# Design review: a minibinder against ribosomal protein eS6

Target, small ribosomal subunit protein eS6 from Halobacteriales: MADFTVVVADPDEGATHQRAVDGQDANRFIGRSIGDEVDGSAVGLDGYTVEITGGSDTAGRPMREDVAGSALTSILVDGGTGFEPTREGERKRITVRGREVGEETRQINATIAERGERAVADLLGDGDADDTDDEGDE

Starting design, a minibinder of 66 residues: MTKAERNFLSMFNWTAKTYLMNMRRGEPELAGMDMESFYRTVKPLFKDNPKLKELFFEGYEEVKKQ

Structure prediction before any mutation:
């Protein structure tokens, strides 16, 4: 049974939203790939659309946009890793997930692609939530 | 700390666990790819919430020390 943690970046609010997604909502992500849009109702954002920007599986293997499918694939890389190159001119075989979300996926990174009419706070219950932290806001 | 900052740190710490798992098992390329994916996803937030940029890079430096 698939369940995911979805990170939804919200650039207009300058925030991220963490959503646990399972069941029917998780199934809306299965088969979608990095770059695809998913109906925001899957993450509680009715009327919105989110775009998949990346993710990783339960063993921490990242999804790679240039690898088709959802299966583990061994690829050769010849440069740095992320922000810091570690070795130039050396090639190393690494195992990554493909670009497609599967049942083994654990984390999906996404961003809001289309906004709906209602504010995110209203949809996620933040506007009337029992919020004991209000005293700290200035 | 604001709610937005707390939510951001929660997601950063979730990603950092994966980063450290990959580093500890000798897969720095996977660790880097995972952290870069998160960074690219949240980078657009930094314009309107520059505190998140500080939290990201401070957290990343701390994670690299482990």
């Amino acid at each position: 049974m698939a369940d995911f943690t979805v990170v939804v970046a919200d650039p207009d609010e300058g925030a991220t939203h963490q959503r646990a997604v399972d069941g029917q909502d998780a199934n809306r992500f299965i088969g979608r790939s990095i770059g695809d849009e998913v109906d925001g109702s899957a993450v509680g954002l009715d009327g919105y659309t989110v775009e998949i920007t990346g993710g990783s599986d339960t063993a921490g293997r990242p999804m790679r946009e240039d690898v088709a499918g959802s299966a583990l694939t061994s690829i050769l890389v010849d440069g740095g890793t992320g922000f810091e190159p570690t070795r130039e001119g050396e090639r190393k075989r690494i195992t990554v997930r493909g670009r497609e979300v599967g049942e083994e996926t654990r984390q999906i990174n996404a961003t809001i692609a289309e906004r709906g009419e209602r504010a995110v706070a209203d949809l996620l219950g933040d506007g009337d939530a029992d919020d004991t932290d209000d005293e700290g806001d200035e | 700390m604001t709610k937005a900052e707390r939510n951001f740190l929660s997601m950063f710490n979730w990603t950092a666990k994966t980063y450290l798992m990959n580093m500890r098992r000798g897969e720095p390329e996977l660790a880097g790819m995972d952290m870069e994916s998160f960074y690219r996803t949240v980078k657009p937030l930094f314009k309107d919430n520059p505190k998140l940029k500080e939290l990201f890079f401070e957290g990343y430096e701390e994670v690299k020390k482990q």

The site spanned several target strands and their neighbouring loops. The strands presented small hydrophobic residues, such as Val7 and Ala9, among the polar side chains of Thr16, Gln18, Thr53, Gln107 and Asn109. Around them lay the turn from Pro11 to Gly14, the loop from Ala59 to Arg64, and the loop carrying Phe83 and Glu84.

In the starting design, binder helix 1 ran from target Gln18 past Gln107 to Gly60. Helix 2 reached from target Pro62 across Thr53 to the Pro11 turn, and helix 3 met target Phe83 and Glu84. All structures and binding effects described here were predicted by computation, and none is an experimental finding.

## Helix 2 at the target's Phe83, Pro62 and Thr53

The binder substitution Glu36→Tyr was predicted to make no appreciable difference to binding. Glu36, in helix 2, had rested against target Gly82, and the tyrosine reached Phe83 as well. Nearby, target Glu84 gained hydrogen bonds from binder Tyr19 and Tyr60 but lost its salt bridge with binder Lys64. These changes may have offset one another, and the starting design was retained.

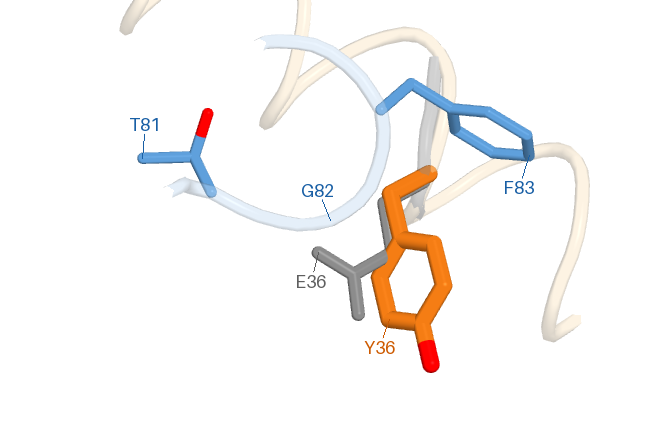
Binder Glu36→Tyr beside target Thr81, Gly82 and Phe83, with the old side chain in gray, the new one in orange and the target's residues in blue. Dashes in these pictures mark polar contacts in a single prediction; the discussion ignores those that don't recur across predictions.

Asp34→Ile, also in helix 2, had a strongly favorable effect on predicted binding. The aspartate had only grazed target Ser56 and Pro62, whereas isoleucine settled against the proline ring. A branched hydrocarbon probably suited that surface better than a carboxylate, which is costly to remove from water without a partner. Elsewhere, target Glu84 traded its salt bridge with binder Lys64 for a hydrogen bond with Tyr60, and binder Arg25 came close to the similarly charged target Arg61. This variant became the best design so far.

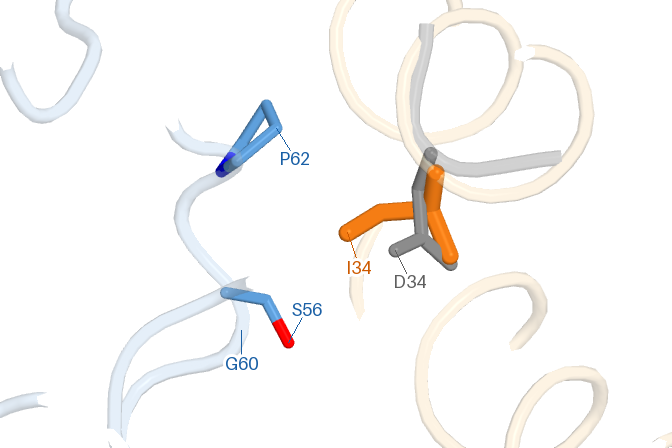
Binder Asp34→Ile, shown with target Ser56, Gly60 and Pro62.

The computed effect of Met33→Ile was that binding became neither stronger nor weaker. Binder Met33 had touched target Pro62, Arg64, Thr81 and Val96, and the shorter isoleucine kept only Pro62 and Thr81. A distant contact between binder Lys3 and target Asp130 also disappeared. The extra reach of methionine apparently mattered little, but with nothing gained, Met33 stayed.

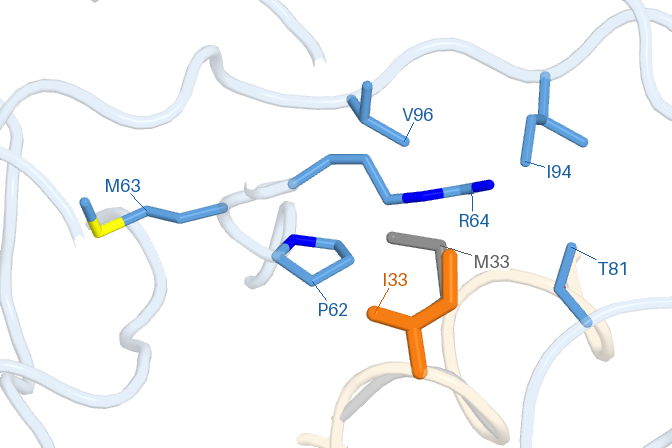
Binder Met33→Ile among target Pro62, Arg64, Thr81, Ile94 and Val96.

Variant Thr41→Ser was modelled as a severely compromised binder relative to the best design so far. Thr41, in helix 2, had hydrogen-bonded to target Thr53 while lying against Asn109. Serine held neither interaction, and the hydrogen bonds from binder Glu36 to the target Gly82 backbone and from binder Tyr60 to target Glu84 were lost too. Since both side chains carry a hydroxyl, threonine's methyl group probably filled space and held that hydroxyl in position. Thr41 was kept.

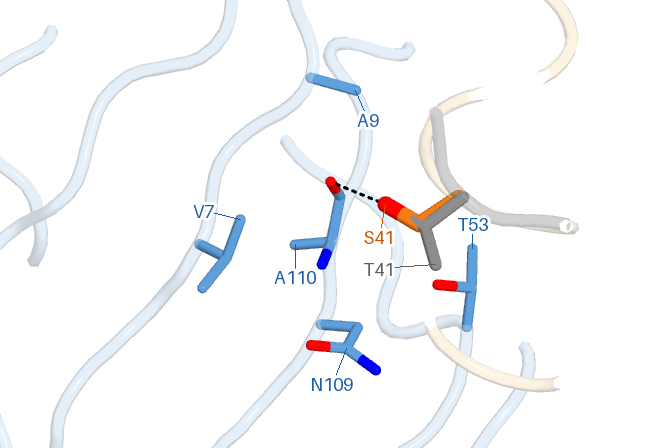
Binder Thr41→Ser with target Val7, Ala9, Thr53, Asn109 and Ala110.

## Helix 1 and the contacts around target Phe83

As a result of Met11→Ala in helix 1, predicted affinity was gained. Methionine had lain across target Val7 and Gln18. Alanine still touched Val7, its backbone now formed a hydrogen bond with Gln18, and binder Trp14 picked up a contact with target Thr5. The smaller side chain seems to have let the helix sit more snugly on the strands. Ala11 was carried forward with Ile34.

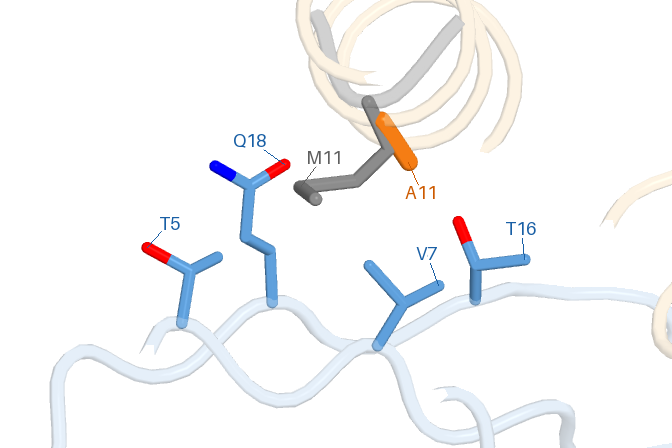
Binder Met11→Ala near target Thr5, Val7, Thr16 and Gln18.

With Phe56→Val in place in helix 3, modelled binding fell. The binder's phenylalanine had packed against target Phe83, while valine made no lasting contact with the target. A new contact between binder Phe8 and target Thr16 did not make up the difference. Valine was presumably too short to replace the meeting of two aromatic rings, and the substitution was dropped.

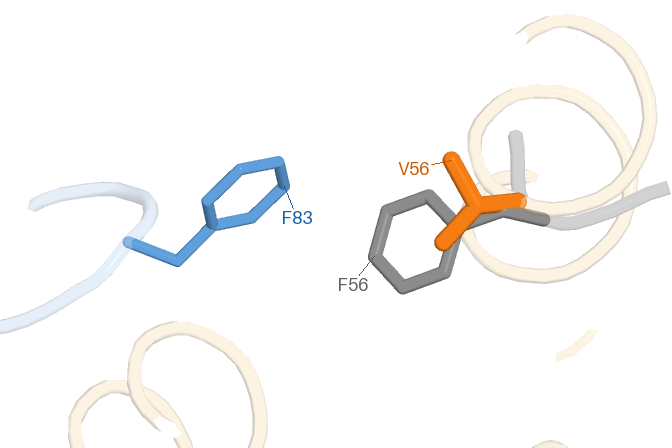
Binder Phe56→Val and target Phe83.

Asn7→Leu, in helix 1, was predicted to leave the design binding about as well as before. Asparagine had only brushed target Thr16 and Gln18. The leucine variant formed a hydrogen bond to Thr16, but through the binder's backbone, so the new hydrophobic side chain appeared to find no useful surface of its own. Asn7 remained.

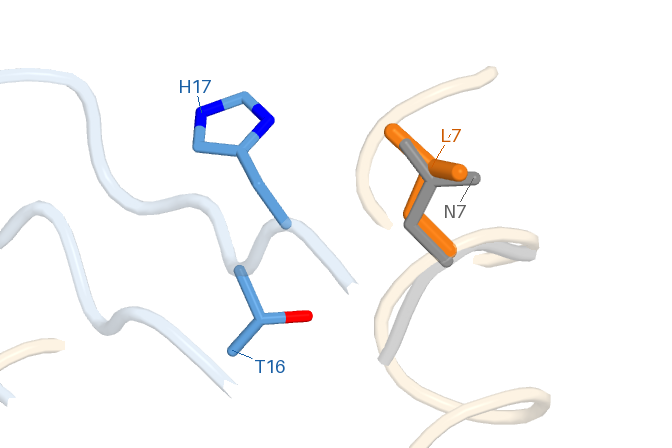
Binder Asn7→Leu alongside target Thr16 and His17.

For Glu36→His, the computed effect on binding was essentially null. In the best design so far, binder Glu36 lay against target Phe83, and histidine did the same, while binder Met33 lost its contact with target Thr81. As with tyrosine earlier, a ring at this position offered no evident advantage over glutamate, and it was not adopted.

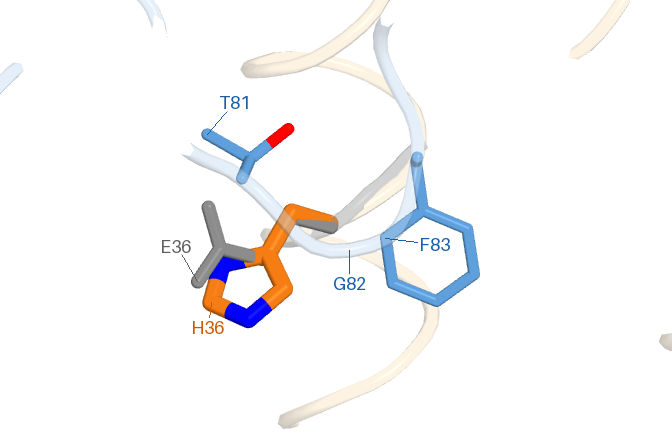
Binder Glu36→His next to target Thr81, Gly82 and Phe83.

The expected effect of Asn22→Tyr was much weaker binding. Asn22, in helix 1, had hydrogen-bonded to the backbone of target Gly60. Tyrosine looked better locally, leaning on Gly60 and bonding to the backbones of both Gly60 and Arg61, and binder Arg40 gained a salt bridge with target Glu65.

Further back along helix 1, however, Trp14 lost its packing against target Thr5 and Gln107, and binder Thr15 lost its hydrogen bond to Gln107. The bulky ring may have levered the helix off the strands, costing more than its own contacts returned. Asn22 was retained.

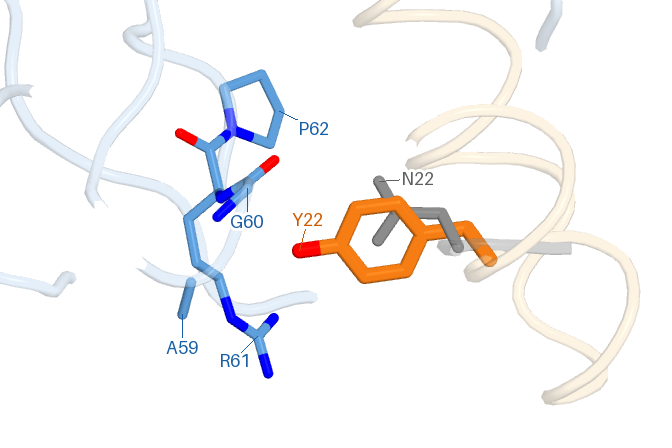
Binder Asn22→Tyr at the target loop of Ala59, Gly60, Arg61 and Pro62.

## The target's Pro11 turn and the binder's N-terminus

Variant Asp48→Lys behaved in the predictions as an improved binder. At the end of helix 2, the aspartate had scarcely reached target Pro11, whereas lysine extended along Asp12, Glu13 and Gly14. A long, positive side chain plausibly suited this acidic turn better than a short, negative one, although no salt bridge was seen. Lys48 joined Ile34 and Ala11 in the best design so far.

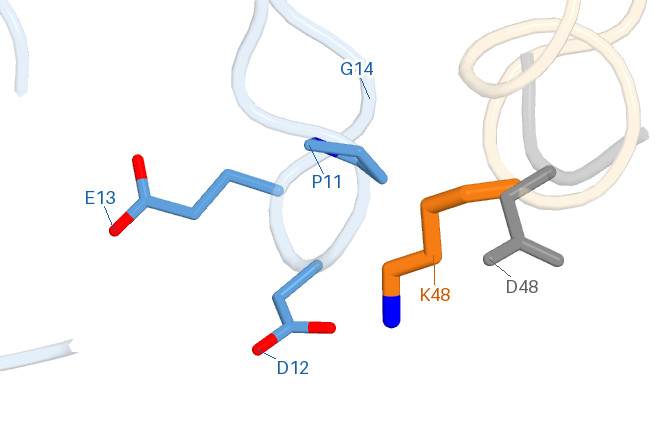
Binder Asp48→Lys with target Pro11, Asp12, Glu13 and Gly14.

As a result of Met1→Tyr, computed affinity was lost. The binder's first residue had made only glancing contact with Glu135 in the target's acidic tail, and tyrosine found no stable partner. The contacts did not explain the loss. Met1 stayed.

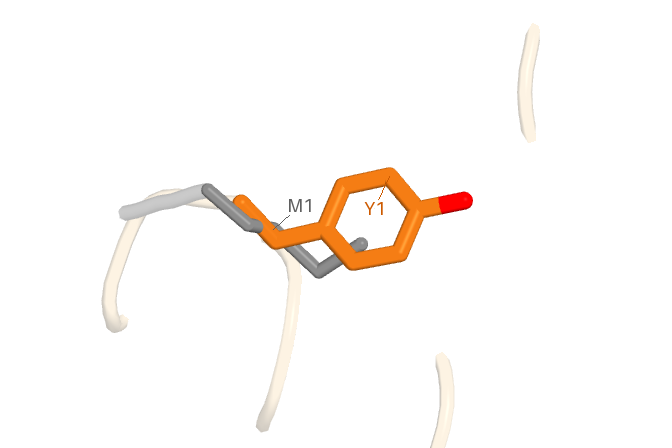
Binder Met1→Tyr, with no target residue close enough to be drawn.

With Leu45→His in place, predicted binding fell sharply. Leu45, in helix 2, had nestled among target Ala9, Asp10, Pro11, Gly14 and Ala15. Histidine kept most of these neighbours and added hydrogen bonds to Thr16 and the Ala15 backbone, but it lost Pro11. Binder Asn49 also lost both its packing and its hydrogen bond at target Gly14. A flat, polar ring probably fitted the turn less well than leucine and unsettled the adjoining binder loop. The variant was set aside.

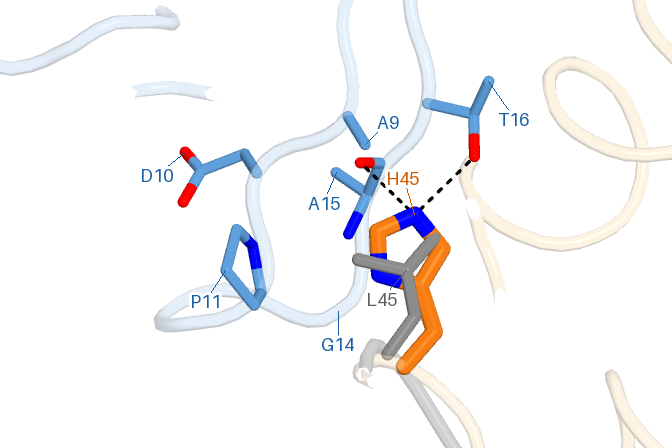
Binder Leu45→His among target Ala9, Asp10, Pro11, Gly14, Ala15 and Thr16.

## The target's Phe83 loop and the face of its strands

Glu36→Ile made the design bind no differently in the predictions. Binder Glu36 now touched target Gly82 and Phe83, and isoleucine reproduced both contacts. Tyrosine, histidine and isoleucine had thus all matched glutamate, which suggested that this contact depended little on charge or shape. Glutamate was again left in place.

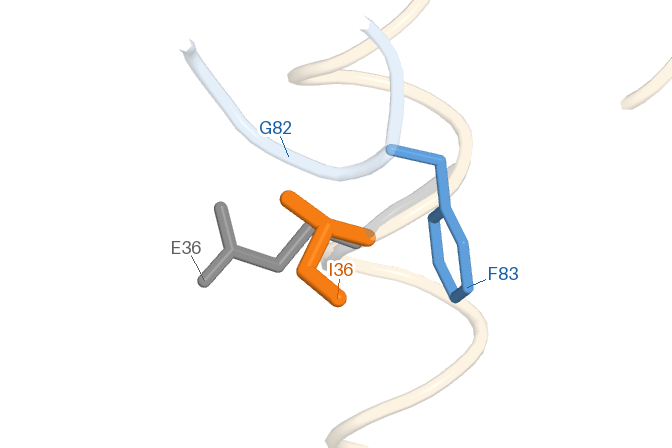
Binder Glu36→Ile beside target Gly82 and Phe83.

Phe57→Met, in helix 3, had a neutral effect on modelled binding. Phe57 had been at the fringe of target Phe83, and methionine made no persistent target contact. Unlike its binder neighbour Phe56, this ring apparently had little interaction to lose. The best design so far kept Phe57.

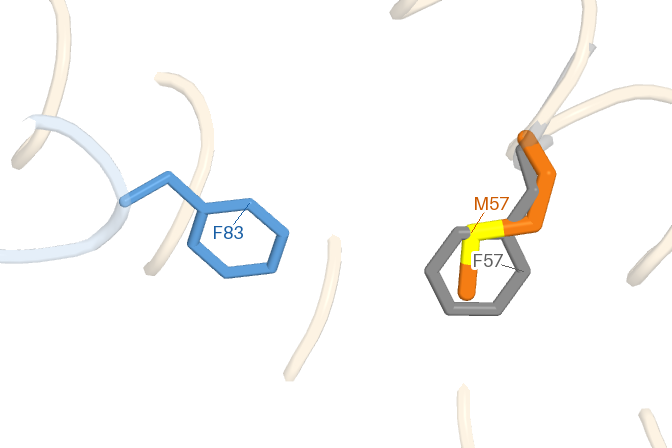
Binder Phe57→Met and target Phe83.

Val42→Glu was expected to make binding neither stronger nor weaker. The valine, in helix 2, had hardly met target Thr16, while glutamate lay against it and formed a hydrogen bond. The cost of partly burying a charge may have cancelled the value of that bond. The substitution was not carried forward.

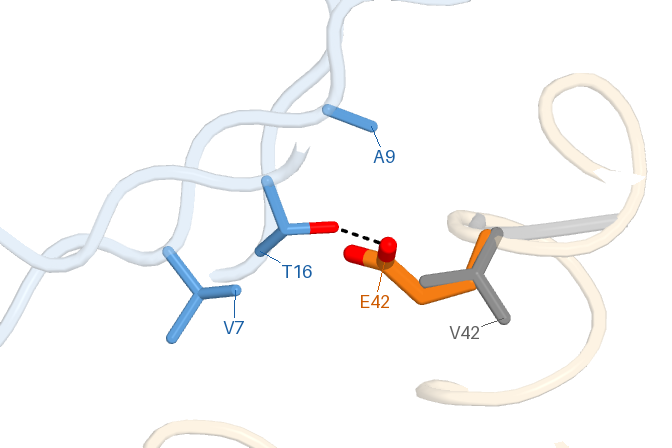
Binder Val42→Glu near target Val7, Ala9 and Thr16.

The variant combining Trp14→Leu and Gly32→Trp was modelled as an improved binder. In helix 1, leucine preserved the tryptophan's packing against target Thr5 and Gln107 but gave up the Arg106 contact and the hydrogen bond to Gln107. In helix 2, Gly32 had merely skirted target Thr81, Gly82 and Phe83, and the new tryptophan rested on Glu84.

Added surface against that loop could have helped, as could a more compact side chain under helix 1. Neither substitution was tested alone, so the gain could not be assigned to either. Both entered the best design so far.

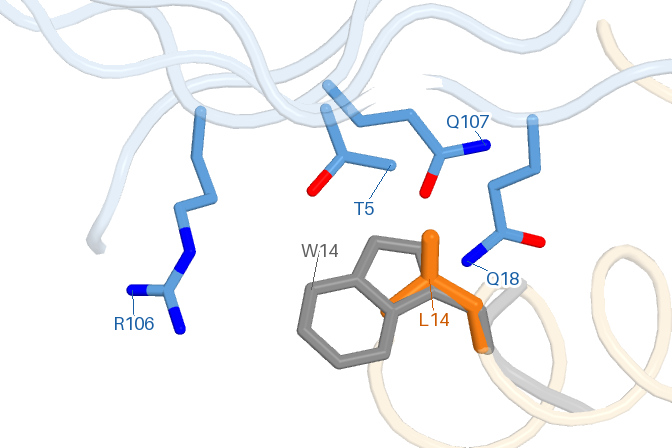
Binder Trp14→Leu, one of the paired substitutions, with target Thr5, Gln18, Arg106 and Gln107.

As a result of Ser37→Leu, predicted affinity was neither gained nor lost. Ser37, in helix 2, had hydrogen-bonded to target Asn109. Leucine gave up that bond and sat only loosely near target Thr53, Gly54, Gly55, Pro62, Met63 and Asn109. A new hydrogen bond between the backbones of binder Trp32 and target Phe83 may have compensated. Ser37 was retained.

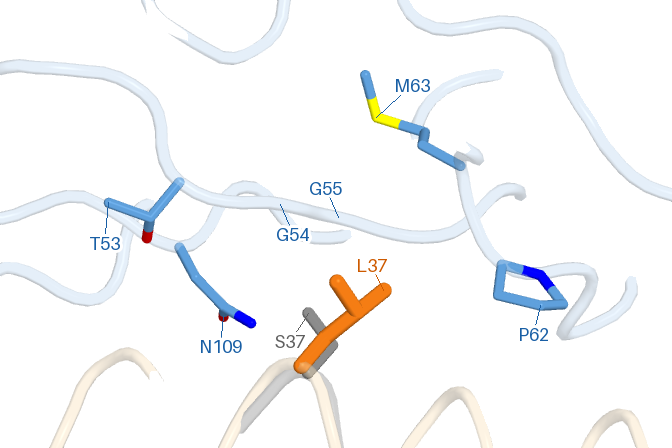
Binder Ser37→Leu with target Thr53, Gly54, Gly55, Pro62, Met63 and Asn109.

## The interface as a whole

The best design overall: MTKAERNFLSAFNLTAKTYLMNMRRGEPELAWMIMESFYRTVKPLFKKNPKLKELFFEGYEEVKKQ

It carried Met11→Ala, Trp14→Leu, Gly32→Trp, Asp34→Ile and Asp48→Lys. Its predicted binding was far better than that of the starting design, and its interface was modelled with confidence.

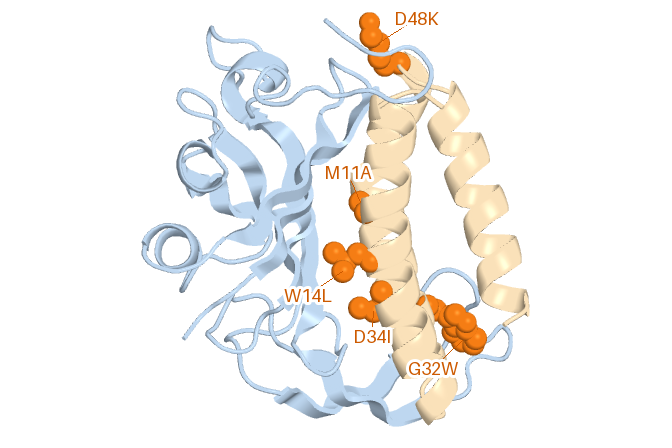
The whole complex, with the target in pale blue, the binder in pale orange and the side chains that differ from the starting design as orange spheres.

Along binder helix 2, the predictions favored closely fitting side chains: a branched hydrophobic residue at 34 against target Pro62, threonine at 41 against target Thr53 and Asn109, and leucine at 45 in the target's Pro11 turn. Lysine was preferred to aspartate at 48, beside the acidic residues of that turn. In helix 1 they favored a small residue at 11 over target Val7 and a compact hydrogen-bonding residue at 22 by target Gly60, and in helix 3 an aromatic ring at 56 against target Phe83. Binder Leu14 and Trp32 were supported only as a pair.

Binder positions 7, 33, 36, 37, 42 and 57 tolerated the substitutions tried without benefiting. The predictions argued against trimming binder Thr41 or Phe56, against a bulky ring at 22 or a polar ring at 45, and, for unclear reasons, against tyrosine at 1. Extra hydrogen bonds at 22 and 45 accompanied large predicted losses when neighbouring contacts gave way, so the favored side chains were those that fitted their own patch of the target while leaving the nearby packing intact.